# Changing an antibody Fv against a Brevibacillus protein

The target is ABC-three component system middle component 6, from Brevibacillus.

Target sequence: MKLTPNKHFNVQKSLLVKTTFLINILVSEPYVKFDELYRRYIAKDSGNDFKSFILALDLLFVLGKIRYFKDNDTIGLIINETK

Starting Fv, with heavy and light chains each numbered sequentially: VH: QVQLQESGPGLVAPSQSLSITCTVSGFSLTRYGVNWVRQPPGKGLEWLGMIRWNGITAYNSALKSRLSISKDNSKSQVFLKMNSLHTDDTARYYCARNSSSGINYWGQGTTVTVSS VL: DIVLTQSPASLSASVGETVTITCRASGNIENELAWYQQKQGKSPQLLVYYAKFLADGVPSRFSGSGSGTQYSLKINSLQPDDFGSYYCQHTDLPKTFGGGTKLEIK

Modelled complex:
């Protein structure tokens, strides 16, 4: 009997990997142009596409980790000072 | 418009300490980190360390015990200190702006000679 | 710490030729690699970042490629202005440079 990977577990792990990649860039440089961030994302893995990029950004946005600056098309890291 | 300029002592005796100041303009140290790189005469580039936008530092593993990097955001200055100098610390010392697109702006460098 | 081995250490080539410089990493660096050009007496200048993206203002005759532990910088149609030294750099912490490649135009 062959065990196949749990599809839901693989999707969650893949999204976590993608969001971790993006946040590591932003920790190093807290304001990055949208298209530069996307360029790095696409180059990281041949399976990465625009849809998964937006999903990863949406997750980071919902978690309150990033914001978008429309005037210069820039993604910024939010530094929370709560506690 | 982005500029970095190093200012150092020129000549330093062995066993003494080196202090170099990097003065930056055209960008904020609260948004970009700065690397320190040196180049001995006729030799290659050696990364010394960096300070991130948030003040977190990282150092070359072999030199870590002798290095200290700090900054003053309000003065737009980054500082390199290296203790216990040897003659083979003679080099041109650069500061350079870090970014997600690599080390994209470099100062002209300052030469430090360690000699008796 | 990642050790980068560049080859060749030096090379000579004629204007109009195509050359390739290689950079081997001691471990998988996942495209965290940059290339720099340094002309005699000048500061280094960024050519390529994240293994394959050209920095602003770099002519398209330069290209970077590779993955894993093996990376290359290719210069098509060498110009007189291309001579100097070339360095690869591991861009994750702690950062490291390759030993350099000196390119002489003949």

All structures and binding outcomes here are predicted by computer, not measured.

## Candidate 1

Heavy R31 rests against target Y31, and light F53 against target R39 and A43. What do heavy R31V and light F53Q do?

Prediction: This is a far poorer predicted binder than the starting design, our first reference. No reliable pose emerges, perhaps because both changes remove packing surface.

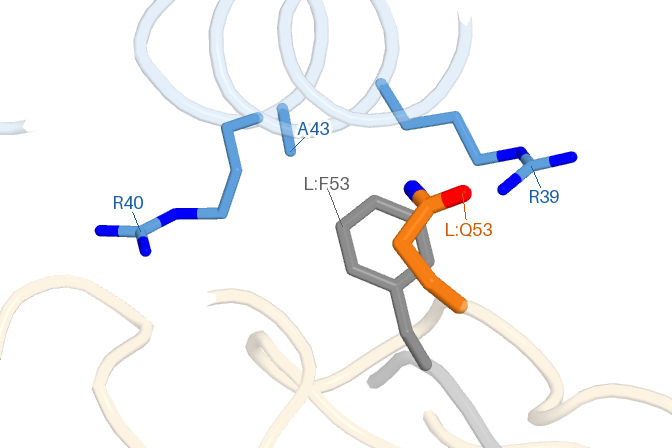
Light F53Q near target R39, R40 and A43, with the old side chain gray, the new one orange and target residues blue. Dashes in these pictures mark polar contacts in a single prediction; the text counts only contacts that most of the models share.

## Candidate 2

Light Y50 lies against target F21, R40, A43 and K44, and light F53 against target R39 and A43. What about light Y50W with F53A?

Prediction: The pair underperforms badly in silico and cannot be placed with confidence. Enlarging one ring and deleting the other may spoil the fit against the target helix.

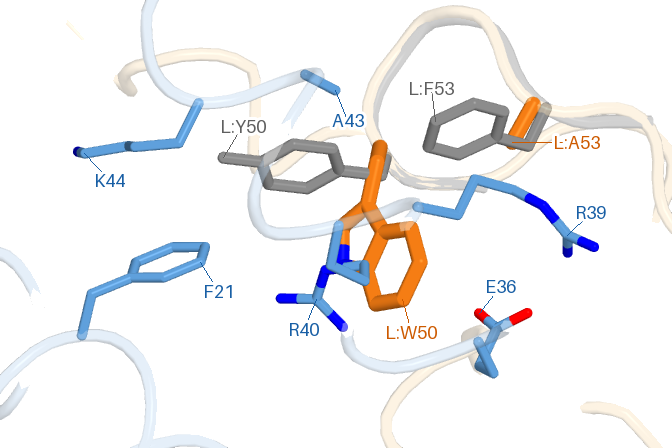
Light Y50W and F53A laid onto the reference pose, near target F21, R39, R40 and A43.

## Candidate 3

Heavy W53 hydrogen-bonds to the target's V27 backbone and touches its P30, L77 and I79; heavy S101 hydrogen-bonds to target E36. How do heavy W53I and S101I fare?

Prediction: We expect a much weaker binder. Its pose is uncertain, but isoleucine side chains can form neither hydrogen bond.

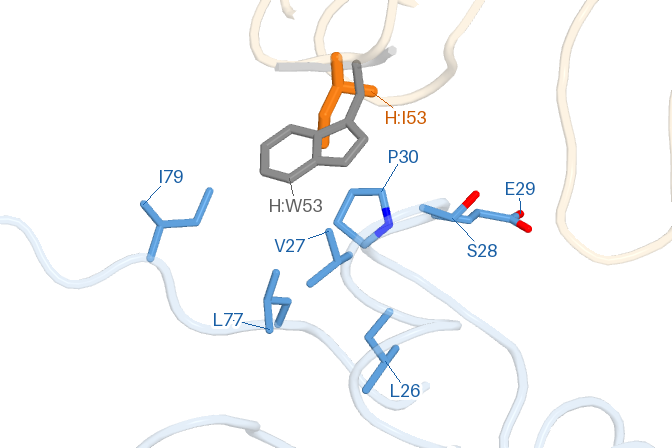
Heavy W53I laid onto the reference pose, near target V27, P30, L77 and I79.

## Candidate 4

Heavy S100 hydrogen-bonds to target E29 through its side chain, and to target E29 and R40 through its backbone. What follows from heavy S100A?

Prediction: It outperforms in silico and becomes the reference. Alanine packs against target E29 and V32 and keeps the backbone bond to R40, suggesting that a small nonpolar group suits this spot. Heavy N98 gains a hydrogen bond to target E29, while light Y49 loses its bond to target E36 and light Y50 leaves target F21.

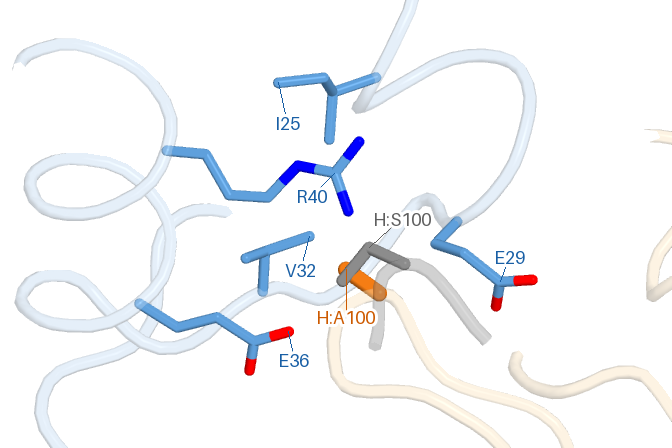
Heavy S100A among target E29, V32 and R40.

## Candidate 5

Heavy R31 bonds to target Y31, heavy G33 grazes target E29, heavy A100 contacts target E29, V32 and R40, and light F53 meets target R39 and A43. What if we combine heavy R31W, G33I and A100E with light F53Y?

Prediction: The result is a far poorer predicted binder, without a dependable pose. Every side chain grows, and target E29 might repel the new glutamate, but no single cause is isolated.

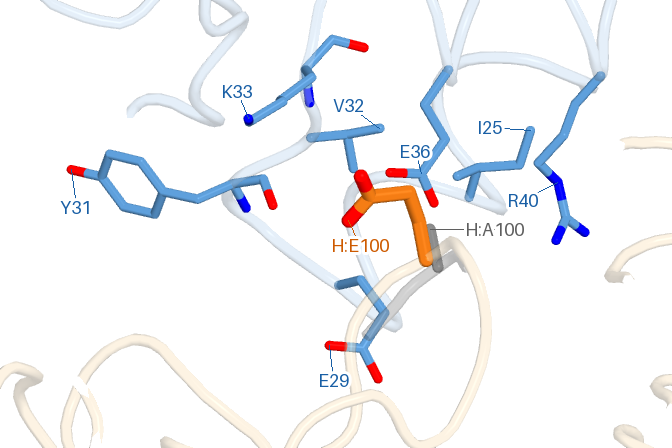
Heavy A100E laid onto the reference pose, near target E29, V32 and E36.

## Candidate 6

Heavy R31 packs against and hydrogen-bonds to target Y31; light Y49 bonds to target R39. Where do heavy R31K and light Y49L take us?

Prediction: This candidate is expected to be a weaker binder. Lysine keeps only the packing, leucine makes no lasting contact, and nearby contacts rearrange. The lost hydrogen bonds may be responsible.

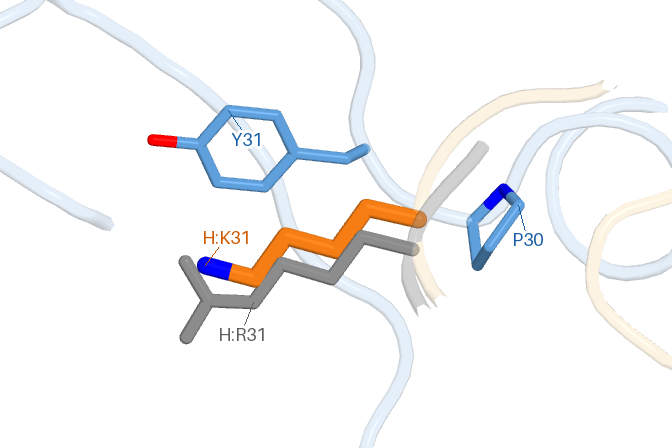
Heavy R31K beside target P30 and Y31.

## Candidate 7

Heavy Y32 brushes target Y31, while light F53 sits on target R39 and A43. What happens with heavy Y32R and light F53L?

Prediction: We get a better predicted binder, and both changes enter the reference. Arginine only skims target E29 and Y31; leucine keeps the old contacts and adds target R40. Light Y49 engages target E36 and R40, and light Y50 regains target F21. Possibly the smaller leucine lets these rings settle against the target.

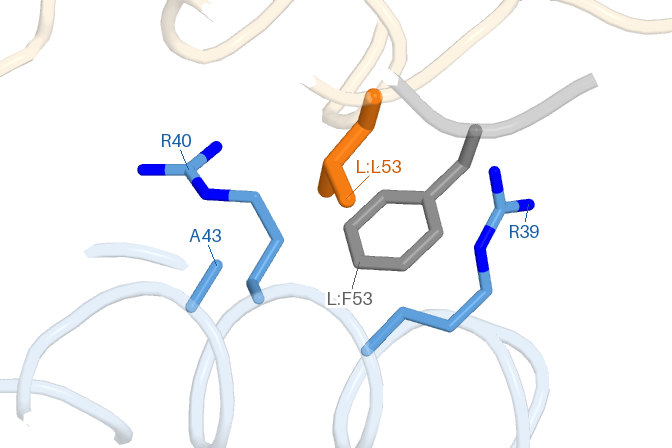
Light F53L beside target R39, R40 and A43.

## Candidate 8

Heavy A100 touches target V32 and bonds to target R40; light L53 covers target R39, R40 and A43. How about heavy A100L with light L53F?

Prediction: The pair underperforms in silico. Heavy L100 packs more widely, across target I25, E29, V32, E36 and R40, but light F53 keeps only target R39, and light Y49 and Y50 give up their recent gains. That reversal supports leucine at light 53, although bulk at heavy 100 could also matter.

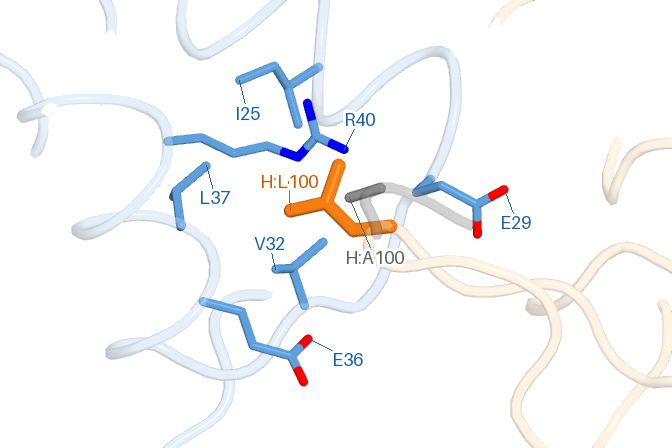
Heavy A100L among target I25, E29, V32, E36 and R40.

## Candidate 9

Heavy N98 just reaches target S28, and light Y50 lies on target F21, R40, A43 and K44. What do heavy N98Q and light Y50F bring?

Prediction: Predicted binding is essentially unchanged, so the reference stays. Glutamine grazes target E29, and phenylalanine keeps all the packing, suggesting the hydroxyl is dispensable.

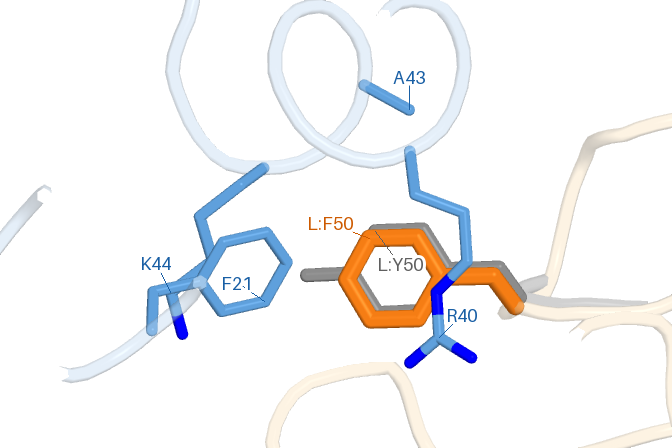
Light Y50F beside target F21, R40, A43 and K44.

## Candidate 10

Heavy R32 skims target E29 and Y31; light Y49 bonds to target E36 and R39 and packs against E36 and R40. What would heavy R32V and light Y49E do?

Prediction: A much weaker binder is expected, with no trustworthy pose. Replacing a ring with a negative charge near target E36 is a plausible cause.

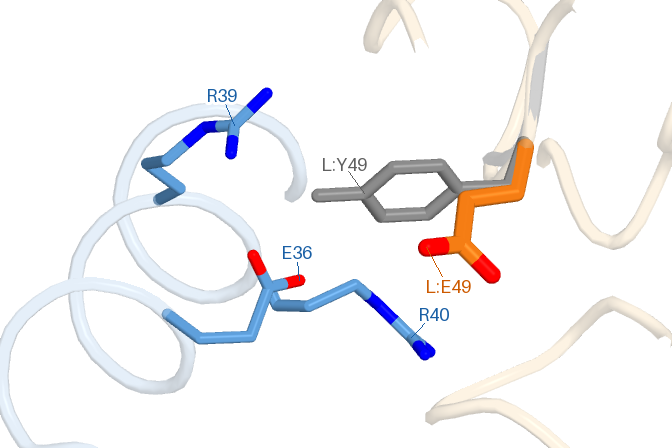
Light Y49E laid onto the reference pose, near target E36, R39 and R40.

## Candidate 11

Heavy T30 has no stable contact, heavy R31 touches target Y31, and light Y49 and L53 together cover target E36, R39, R40 and A43. What about heavy T30R and R31T plus light Y49I and L53M?

Prediction: They underperform severely in silico. Heavy T31 retains target Y31, but heavy R30 and light I49 hold nothing steadily. Target R40 loses its packing with light 49 and 53, its bond to heavy A100 and its salt bridge with light E32, which probably outweighs gains elsewhere.

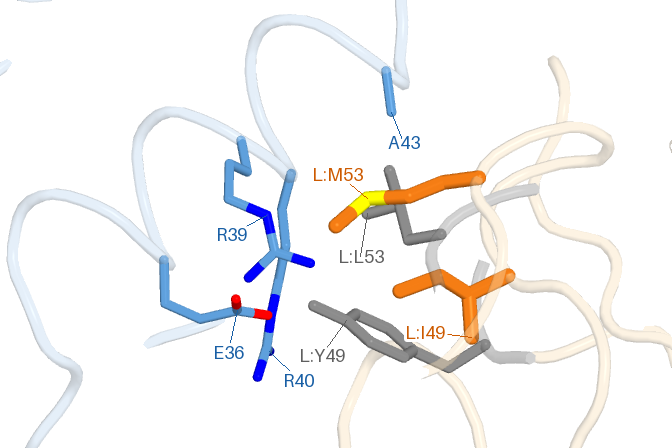
Light L53M and Y49I near target E36, R39, R40 and A43.

## Candidate 12

Heavy R52 grazes target V27 and S28, heavy A100 contacts target V32 and R40, heavy S101 bonds to target E36, and light Y49 engages target E36, R39 and R40. How do heavy R52L, A100F and S101G fare with light Y49F?

Prediction: This is a far poorer predicted binder whose placement is unresolved. Crowding at heavy 100 or the missing hydroxyls could contribute.

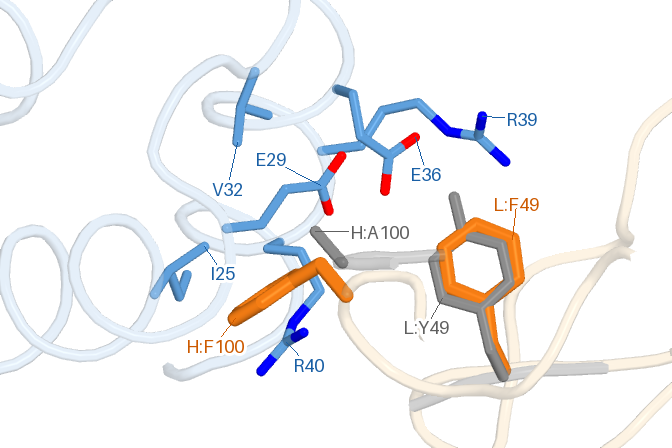
Heavy A100F and light Y49F laid onto the reference pose, near target V32, E36 and R40.

## Candidate 13

Heavy S101 hydrogen-bonds to target E36. What does heavy S101Y do alone?

Prediction: It is expected to be a weaker binder. Tyrosine leans on target E36 without the bond, and may be too large here.

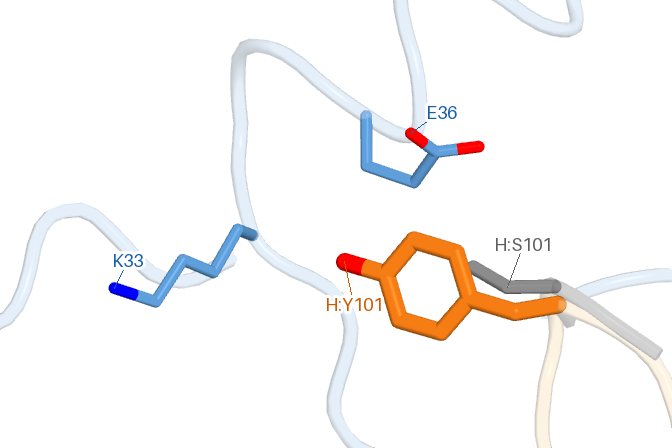
Heavy S101Y beside target K33 and E36.

## Candidate 14

Light N31 brushes target A43, light Y49 engages target E36, R39 and R40, light Y50 covers target F21, R40, A43 and K44, and the light L54 backbone bonds to target R39. What comes of light N31L, Y49W, Y50F and L54H?

Prediction: The set outperforms in silico and becomes the reference. Light W49 packs against target E36 and R40 without tyrosine's hydrogen bonds. Light F50 and H54 preserve the old contacts, and light L31 grazes target A43 and K44. Tryptophan's broad ring may suit the long target side chains, but its contribution is not isolated.

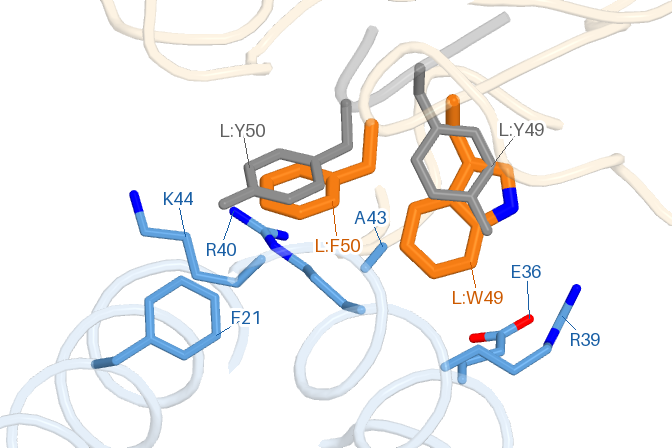
Light Y50F and Y49W near target F21, E36, R40 and K44.

## Candidate 15

Heavy S101 now only brushes target E36. What does heavy S101Y do in this setting?

Prediction: It makes a far poorer predicted binder. Tyrosine again packs against target E36. With no hydrogen bond to lose this time, bulk seems the likelier problem.

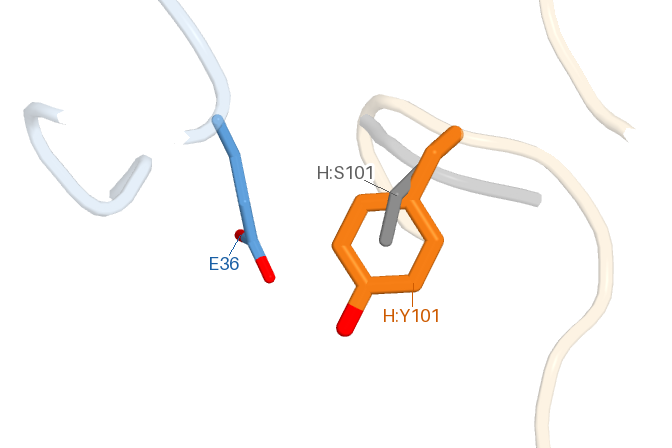
Heavy S101Y beside target E36.

## Candidate 16

Heavy N98 hydrogen-bonds to and packs against target E29, which heavy S99 merely grazes. What follows from heavy N98Q and S99M?

Prediction: A much weaker binder is expected. Glutamine keeps the packing but not the bond, methionine adds little, and heavy A100 leaves target V32. Heavy N98Q may cost more than in candidate 9, where that bond was already absent, though methionine could also be responsible.

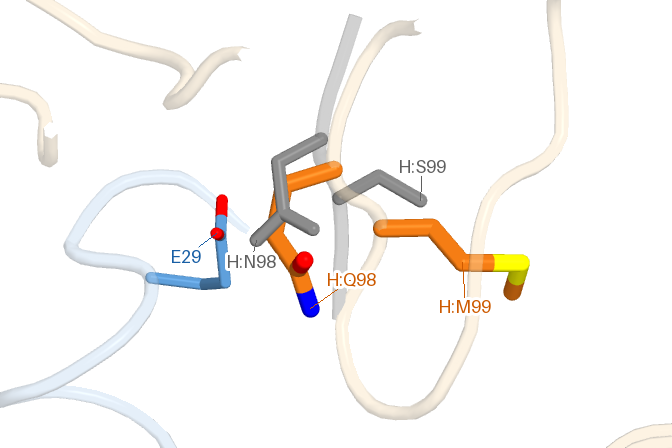
Heavy N98Q and S99M beside target E29.

## What the predictions favor

Candidate 14 is the best overall, a far better predicted binder than the start, with moderate confidence in its modelled interface. It carries heavy Y32R and S100A and light N31L, Y49W, Y50F, F53L and L54H.

Final sequence: VH: QVQLQESGPGLVAPSQSLSITCTVSGFSLTRRGVNWVRQPPGKGLEWLGMIRWNGITAYNSALKSRLSISKDNSKSQVFLKMNSLHTDDTARYYCARNSASGINYWGQGTTVTVSS VL: DIVLTQSPASLSASVGETVTITCRASGNIELELAWYQQKQGKSPQLLVWFAKLHADGVPSRFSGSGSGTQYSLKINSLQPDDFGSYYCQHTDLPKTFGGGTKLEIK

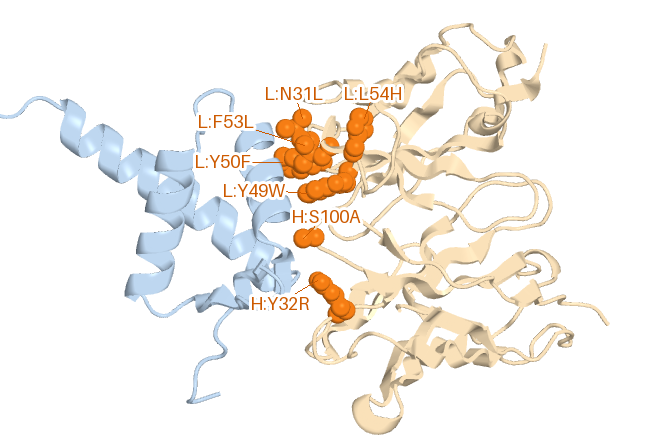
The final complex, with the target pale blue, the binder pale orange and changed side chains as orange spheres.

Along the target helix from E36 to K44, the predictions favor aromatic rings at light 49 and 50 and leucine at light 53. Acidic light E30 and E32 complement this packing with salt bridges to target K44 and R40, respectively.

Near target E29, V32 and E36, they favor compact residues: alanine at heavy 100, the only gain traced to a single change, serine at heavy 101, and probably a hydrogen-bonding asparagine at heavy 98. Heavy R31 and R32 hold target Y31, while heavy W53 covers target P30 and I79.

They disfavor tyrosine at heavy 101. On the less direct evidence of combined changes, they also argue against large or acidic residues at heavy 100, nonaromatic residues at light 49, and replacing heavy R31 or W53.